# Side-chain substitutions in a minibinder against an Acinetobacter glutathione S-transferase C-terminal domain-containing protein

Target sequence: MGYGHYDTAYEALIRTLTEASPYLCGEQFTAADVYLGAYLLFQSKMGQIKAHPSIEKYLNTLRERAMLKKSPIFF

Starting binder sequence: MSKKERRFKEVLRLMKELMKGKVKPRSPEEYSKEEKLALRYARKLAKKEGFDVKEAEEGANLIVGMGNREAVKYIIEEFKNPN

Here is the predicted structure of the unmutated complex.
């Protein structure tokens, strides 16, 4: 019996995002959020990652932060 | 090891697994000006935040490996203006 490599990583991703509070390292946005945020934002935009409520919650956190900063990437 | 350092290493490991087999290797000579800039900013931020520089470069290389220019622009902008 084998598990798909990607499916195991996806499950770990969901656990990691469920533990975010609100960011991956706690209250402070860090480089971890930059890298995973870039991956999730643009894989989601391209339809390349299976949707999940924990992903959407985390992405909304990042979108709200970007709007407060008036970042051109999100506008 | 701090929570911040542990979480960063976990994120890198996770991204490597998610992207495994989905990115073709490119030589550094094939990197665009923006991709090279992203790597430079990753090194700067690692020094500022106390992350391991080599691990910060690995993270940027994973994003560069996506082949998505907007993702590269995102990390450049965030590293320039992290607040």
């Amino acid at each position: 019996m084998g598990y798909g490599h990607y499916d195991t990583a996806y499950e770990a991703l969901i656990r990691t995002l469920t533990e975010a509070s609100p960011y991956l390292c706690g209250e402070q946005f860090t480089a971890a959020d930059v890298y995973l945020g870039a991956y999730l934002l643009f894989q989601s935009k391209m339809g390349q990652i299976k949707a999940h409520p924990s992903i959407e919650k985390y992405l909304n956190t990042l979108r709200e932060r970007a709007m407060l900063k008036k970042s051109p990437i999100f506008f | 090891m701090s929570k911040k350092e542990r979480r960063f290493k976990e994120v890198l490991r996770l991204m490597k697994e998610l992207m495994k087999g989905k990115v073709k290797p490119r030589s550094p000579e094939e990197y665009s000006k923006e991709e090279k800039l992203a790597l430079r900013y990753a090194r700067k931020l690692a020094k500022k935040e106390g992350f391991d520089v080599k691990e910060a470069e690995e993270g940027a290389n994973l994003i560069v490996g996506m082949g998505n220019r907007e993702a590269v622009k995102y990390i450049i902008e965030e590293f320039k203006n992290p607040n």

The site on this Acinetobacter protein was largely helical. A hydrophobic stretch of the target, running from Ala31 to Phe42 and including Tyr35 and Tyr39, was flanked by Ala9, Leu13 and the loop bearing Cys25 on one side, and by Arg65 and Lys69 on the other. The 83-residue starting binder met this surface mainly through helices 1, 3 and 4. None of the binders described here was made or assayed, and all structures and effects on binding are predictions.

## Ala71 to Tyr

The first mutant replaced Ala71 in binder helix 4 with Tyr and underperformed the starting design in silico. Alanine had rested against target Phe42. Tyrosine also reached target Ala38 and Leu41 and hydrogen-bonded to the Phe42 backbone, but binder Ile75 lost target Val34, suggesting that the ring disturbed the neighbouring fit.

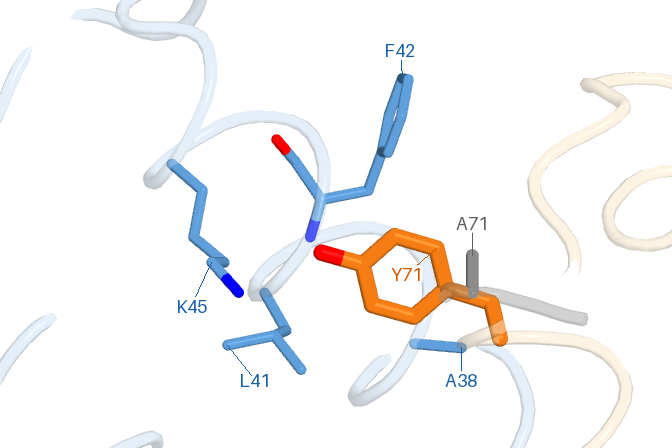
Binder Ala71 to Tyr beside target Ala38, Leu41 and Phe42, with the old side chain gray, the new one orange and target residues blue. Only one of the repeated predictions is pictured each time, with dashes for its possible hydrogen bonds; the text counts only contacts that most of the models share.

## Lys4 to Leu and Ile63 to Lys

Combining Lys4 to Leu in helix 1 with Ile63 to Lys in helix 3 caused a large predicted loss. Leu4 retained target Cys25 and Thr30. Lys63 kept target Tyr35, Ala38 and Tyr39 and added a hydrogen bond to the Tyr35 backbone, while binder Glu70 and Ala71 lost target Phe42. A charge in this hydrophobic patch was the likelier cause, although neither substitution was isolated.

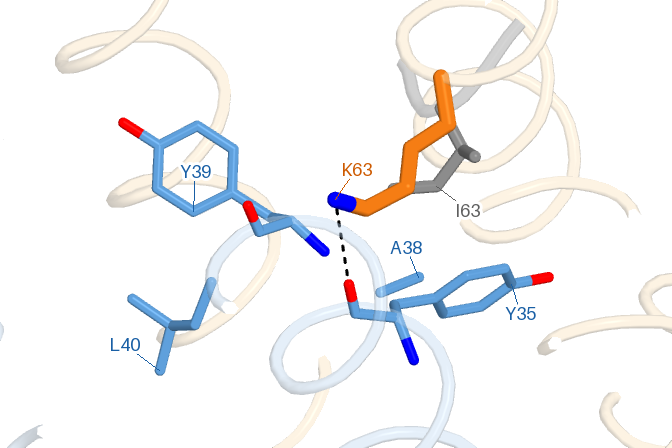
Binder Ile63 to Lys near target Tyr35, Ala38 and Tyr39.

## Leu14 to Ile and Tyr74 to Trp

Leu14 to Ile in helix 1, paired with Tyr74 to Trp in helix 4, left predicted binding essentially unchanged. Ile14 held target Ala12 and Leu13 but lost Ala9. The larger Trp74 preserved the tyrosine's contacts, including target Ala38 and Leu41, and added target Gly37 and Phe75, without net benefit for the pair.

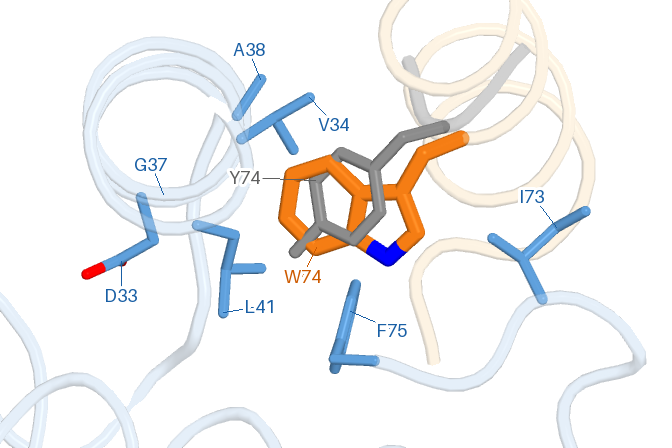
Binder Tyr74 to Trp among target Val34, Gly37, Ala38, Leu41, Ile73 and Phe75.

## Phe51 to Leu and Ile63 to Arg

A mutant carrying Phe51 to Leu, in the loop before helix 3, and Ile63 to Arg underperformed severely in silico. Phenylalanine had covered target Thr30 and Ala31, whereas leucine only grazed Thr30. Arg63 stayed against target Ala38 and Tyr39 but lost Tyr35. Either the shrunken loop contact or another charge at position 63 could have been responsible.

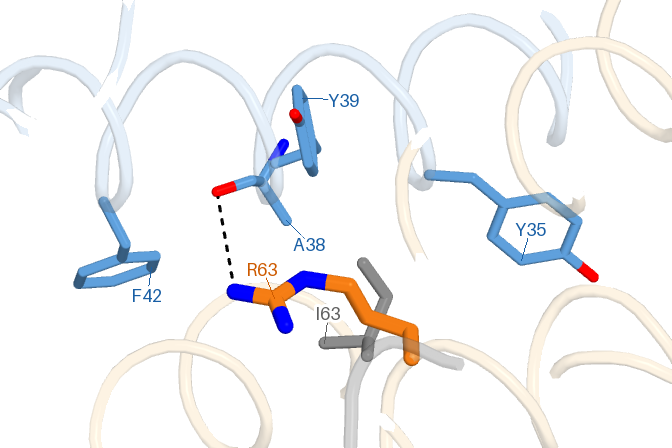
Binder Ile63 to Arg near target Tyr35, Ala38, Tyr39 and Phe42.

## Glu70 to Asp

Shortening Glu70 to Asp in helix 4 made no appreciable predicted difference. Both acids lay against target Phe42, so their length appeared unimportant. The starting design remained the running best.

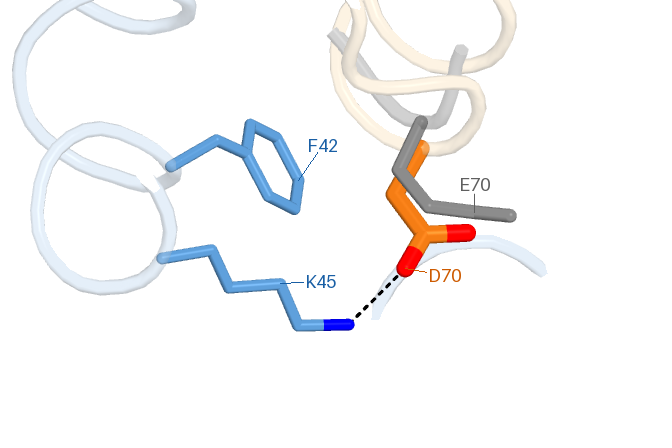
Binder Glu70 to Asp beside target Phe42 and Lys45.

## Ala56 to Asp

A predicted loss followed the substitution of Ala56 to Asp in helix 3. The alanine backbone had hydrogen-bonded to target Tyr35. Aspartate also bonded to that tyrosine and pressed against it, while the binder's tail lost backbone hydrogen bonds to target Arg65 and Lys69. The larger side chain may have shifted the binder's seating.

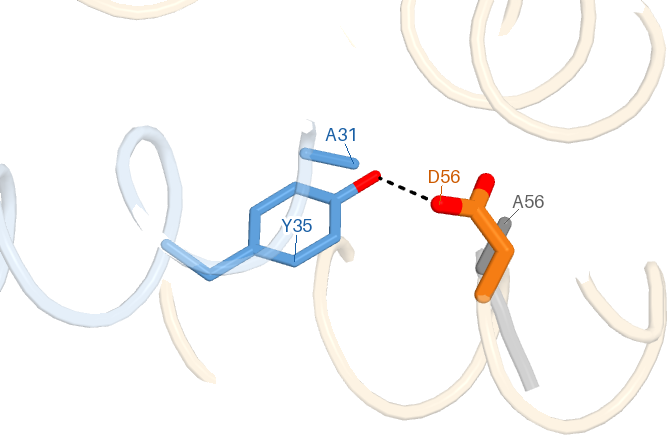
Binder Ala56 to Asp near target Ala31 and Tyr35.

## Phe8 to Met and Leu18 to His

Two substitutions in helix 1, Phe8 to Met and Leu18 to His, together produced a large predicted loss. Met8 kept the ring's partners, target Ala31, Ala32 and Tyr35. His18 formed hydrogen bonds to target Tyr39 and the Ala9 backbone but gave up Tyr6 and Leu13. Polar bonds were probably a poor exchange for leucine's hydrophobic fit, though removing the Phe8 ring may also have mattered.

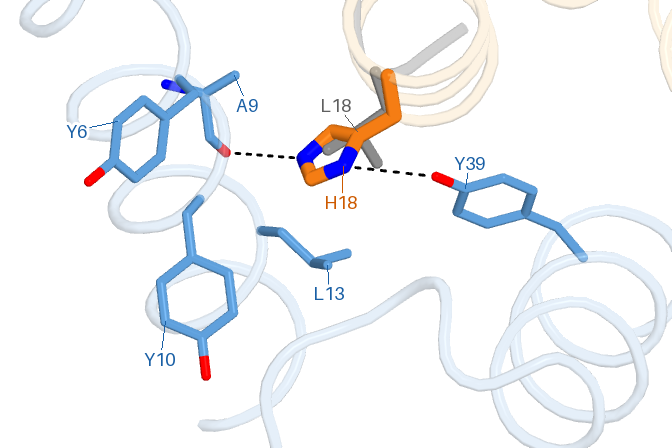
Binder Leu18 to His among target Tyr6, Ala9, Leu13 and Tyr39.

## Arg7 to Thr and Tyr74 to Leu

With Arg7 to Thr in helix 1 and Tyr74 to Leu, the mutant roughly matched the running best in silico. Threonine lay against target Leu24 and Cys25, forfeiting arginine's backbone hydrogen bonds to the target and its salt bridge to target Glu19. Leu74 lost target Val34, Leu41 and Phe42 but reached Phe75. A new salt bridge between binder Glu70 and target Lys45 may have compensated.

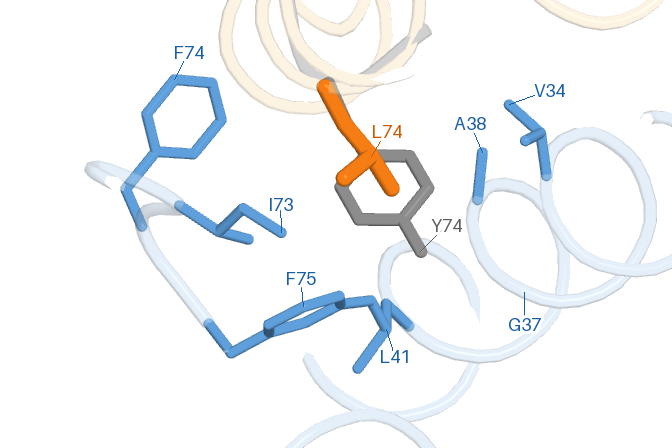
Binder Tyr74 to Leu near target Ala38, Leu41, Ile73 and Phe75.

## Glu70 to Gly and Ile75 to Ala

Glu70 to Gly and Ile75 to Ala, both in helix 4, gave a predicted gain, and this mutant became the running best. Their respective contacts with target Phe42 and Val34 became marginal, while binder Leu12 reached target Tyr35. Smaller side chains may have let the helix settle more comfortably, but the contacts did not establish this or show which substitution helped.

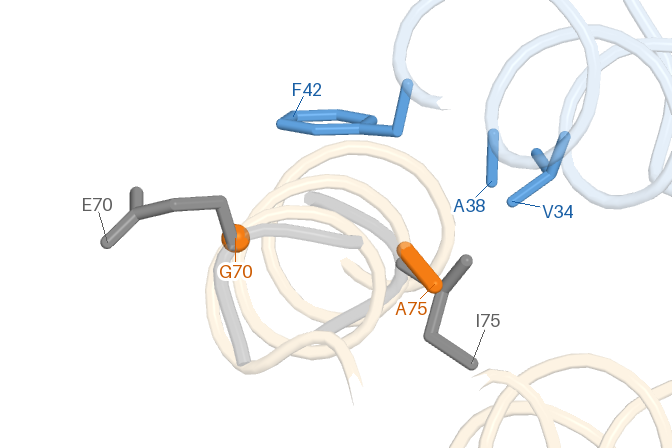
Binder Glu70 to Gly and Ile75 to Ala opposite target Val34, Ala38 and Phe42.

## Ala56 to Leu

Enlarging Ala56 to Leu led to a large predicted loss. Leucine kept the backbone hydrogen bond to target Tyr35 and added side-chain contact with it, but binder Glu49 lost its hydrogen bond to the target Ala31 backbone. Since both an acid and a hydrophobe were unfavourable here, limited space seemed the common explanation.

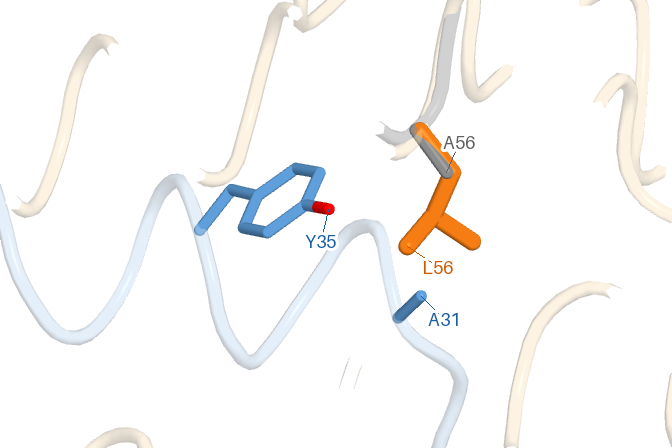
Binder Ala56 to Leu beside target Ala31 and Tyr35.

## Lys4 to Ala and Ala60 to Leu

The mutant combining Lys4 to Ala with Ala60 to Leu in helix 3 outperformed the running best in silico and replaced it. Position 4 still touched target Cys25, and position 60 still only brushed target Tyr35. Both substitutions increased hydrophobicity, but the unchanged contacts left the gain unexplained.

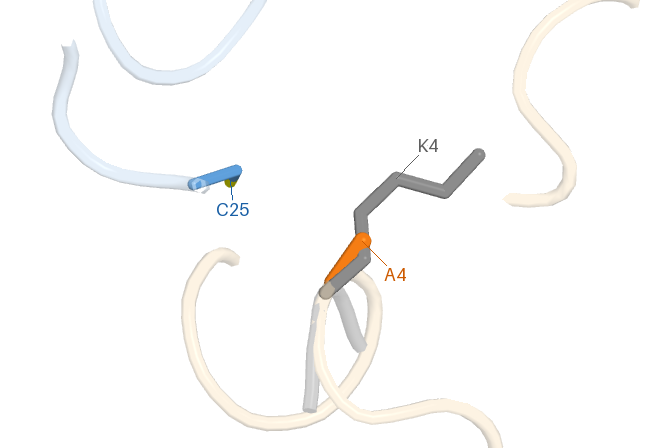
Binder Lys4 to Ala next to target Cys25.

## Met15 to Leu

Met15 to Leu in helix 1 was neutral in the predictions and was not retained. Leucine kept target Tyr35 and Leu36 and also reached Tyr39, suggesting that either aliphatic side chain could fill this hydrophobic space.

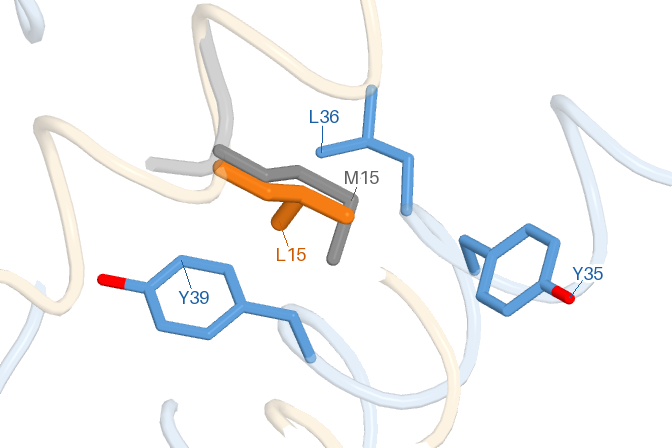
Binder Met15 to Leu against target Tyr35, Leu36 and Tyr39.

## Phe79 to Leu

A predicted gain came from Phe79 to Leu in helix 4, which was carried forward in the running best. Leucine preserved the contacts with target Val34 and Tyr35. Binder Leu60 now rested properly against Tyr35, and binder Leu14 reached target Thr16, so removing the bulky ring may have allowed a closer fit.

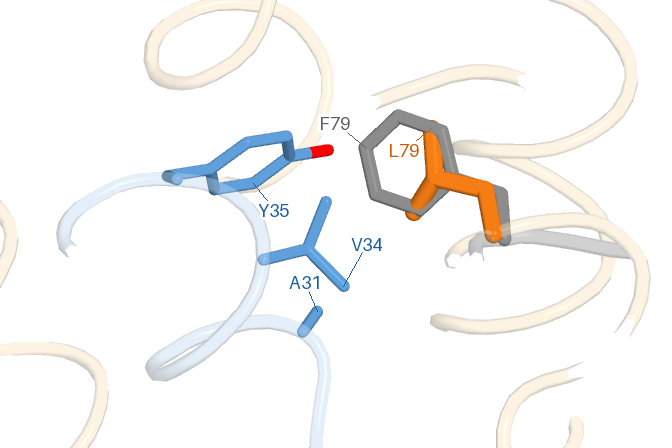
Binder Phe79 to Leu near target Ala31, Val34 and Tyr35.

## Arg7 to Ile and Lys22 to Met

Predicted binding hardly moved when Arg7 to Ile accompanied Lys22 to Met in the loop after helix 1. Isoleucine traded the salt bridge to target Glu19 and the hydrogen bond to the Leu24 backbone for nonpolar contact with Leu24, retaining Cys25. Position 22 remained peripheral, skimming target Gln43 instead of Tyr6. Arginine's polar bonds again appeared replaceable.

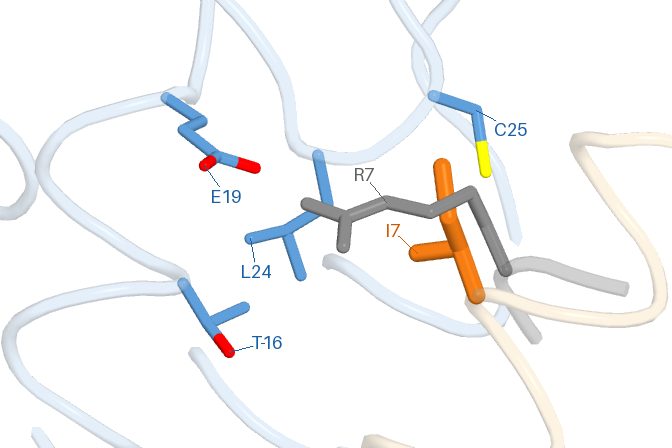
Binder Arg7 to Ile near target Glu19, Leu24 and Cys25.

## Lys22 to Ile and Glu77 to Trp

Pairing Lys22 to Ile with Glu77 to Trp in helix 4 brought neither a predicted gain nor a loss. Ile22 only skimmed target Tyr39 and Gln43. Trp77 lay across target Lys69, Ser71 and Pro72, where glutamate had merely grazed Lys69. Covering this probably exposed rim seemed to offer little.

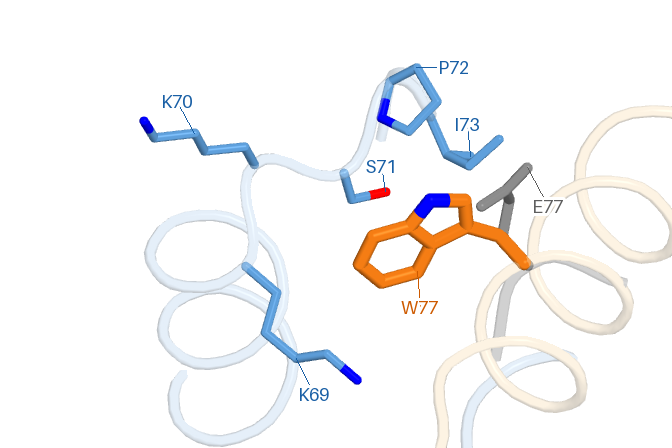
Binder Glu77 to Trp beside target Lys69, Ser71 and Pro72.

## Phe51 to Met

Changing loop residue Phe51 to Met alone resulted in a predicted loss. The ring had covered target Thr30 and Ala31, but methionine made no persistent contact with the target, and binder Leu60 lost target Tyr35. As with leucine earlier, a nonaromatic side chain appeared unable to span this surface.

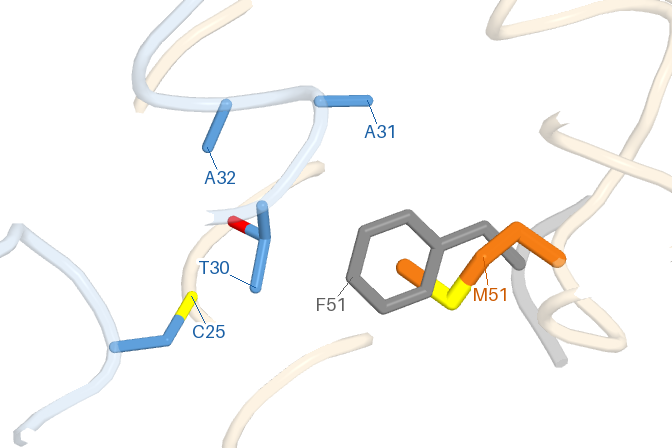
Binder Phe51 to Met near target Thr30 and Ala31.

## Leu14 to Val and Glu49 to Ala

Leu14 to Val with Glu49 to Ala in helix 2 performed on a par with the running best in silico. Valine kept target Ala12 and Leu13 but lost Ala9 and Thr16. Ala49 gave up target Thr30 and the hydrogen bond to the Ala31 backbone. These contacts seemed dispensable, at least in combination.

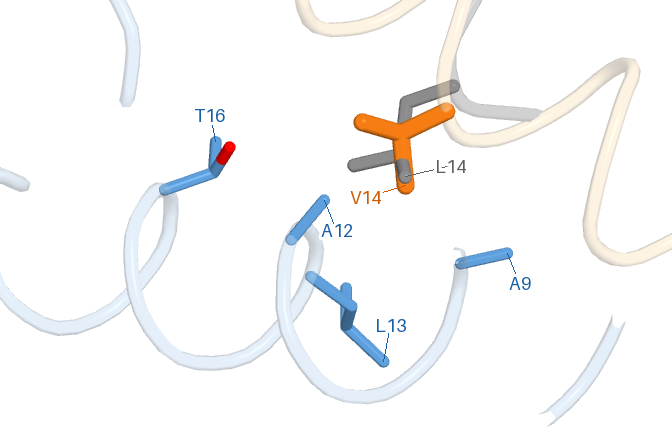
Binder Leu14 to Val among target Ala9, Ala12, Leu13 and Thr16.

## The final design

The best design overall carried Lys4 to Ala, Ala60 to Leu, Glu70 to Gly, Ile75 to Ala and Phe79 to Leu. It far outperformed the starting design in silico, and its interface was predicted with confidence.

Final sequence: MSKAERRFKEVLRLMKELMKGKVKPRSPEEYSKEEKLALRYARKLAKKEGFDVKEAEEGLNLIVGMGNRGAVKYAIEELKNPN

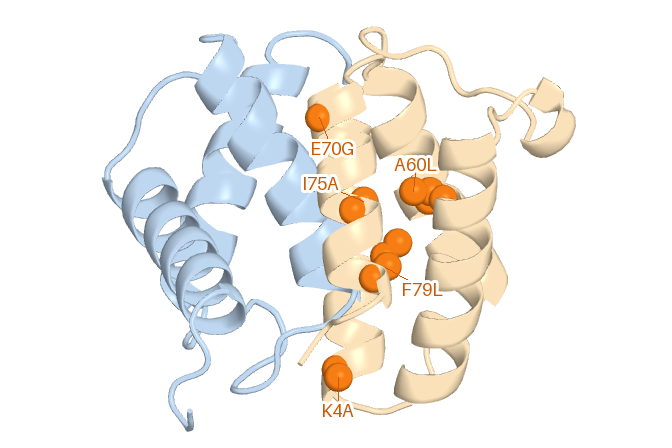
The final complex, with the target pale blue, the binder pale orange and side chains that differ from the start as orange spheres.

## What the predictions favoured

The predictions favoured a closely fitting hydrophobic surface around target Tyr35 and Tyr39, supplied by binder Phe8, Met15, Leu18, Leu60, Ile63 and Leu79. They preferred an aromatic ring at binder position 51 over target Thr30 and Ala31, alanine at 56 and 71, and leucine over phenylalanine at 79. Small residues at 70 and 75 helped as a pair, as did Ala4 with Leu60. Binder Glu78 retained salt bridges to target Arg65 and Lys69, but was never varied.

Binder positions 7, 14, 15, 22, 49, 74 and 77 tolerated the substitutions tried, mostly in pairs. The clearest things to avoid were added bulk at 56 or 71 and loss of the ring at 51. Positive charge at 63 and a polar residue at 18 also looked unfavourable, although both appeared only in double mutants. Extra contacts or hydrogen bonds did not by themselves bring a predicted gain, and every improved mutant included a side chain made smaller.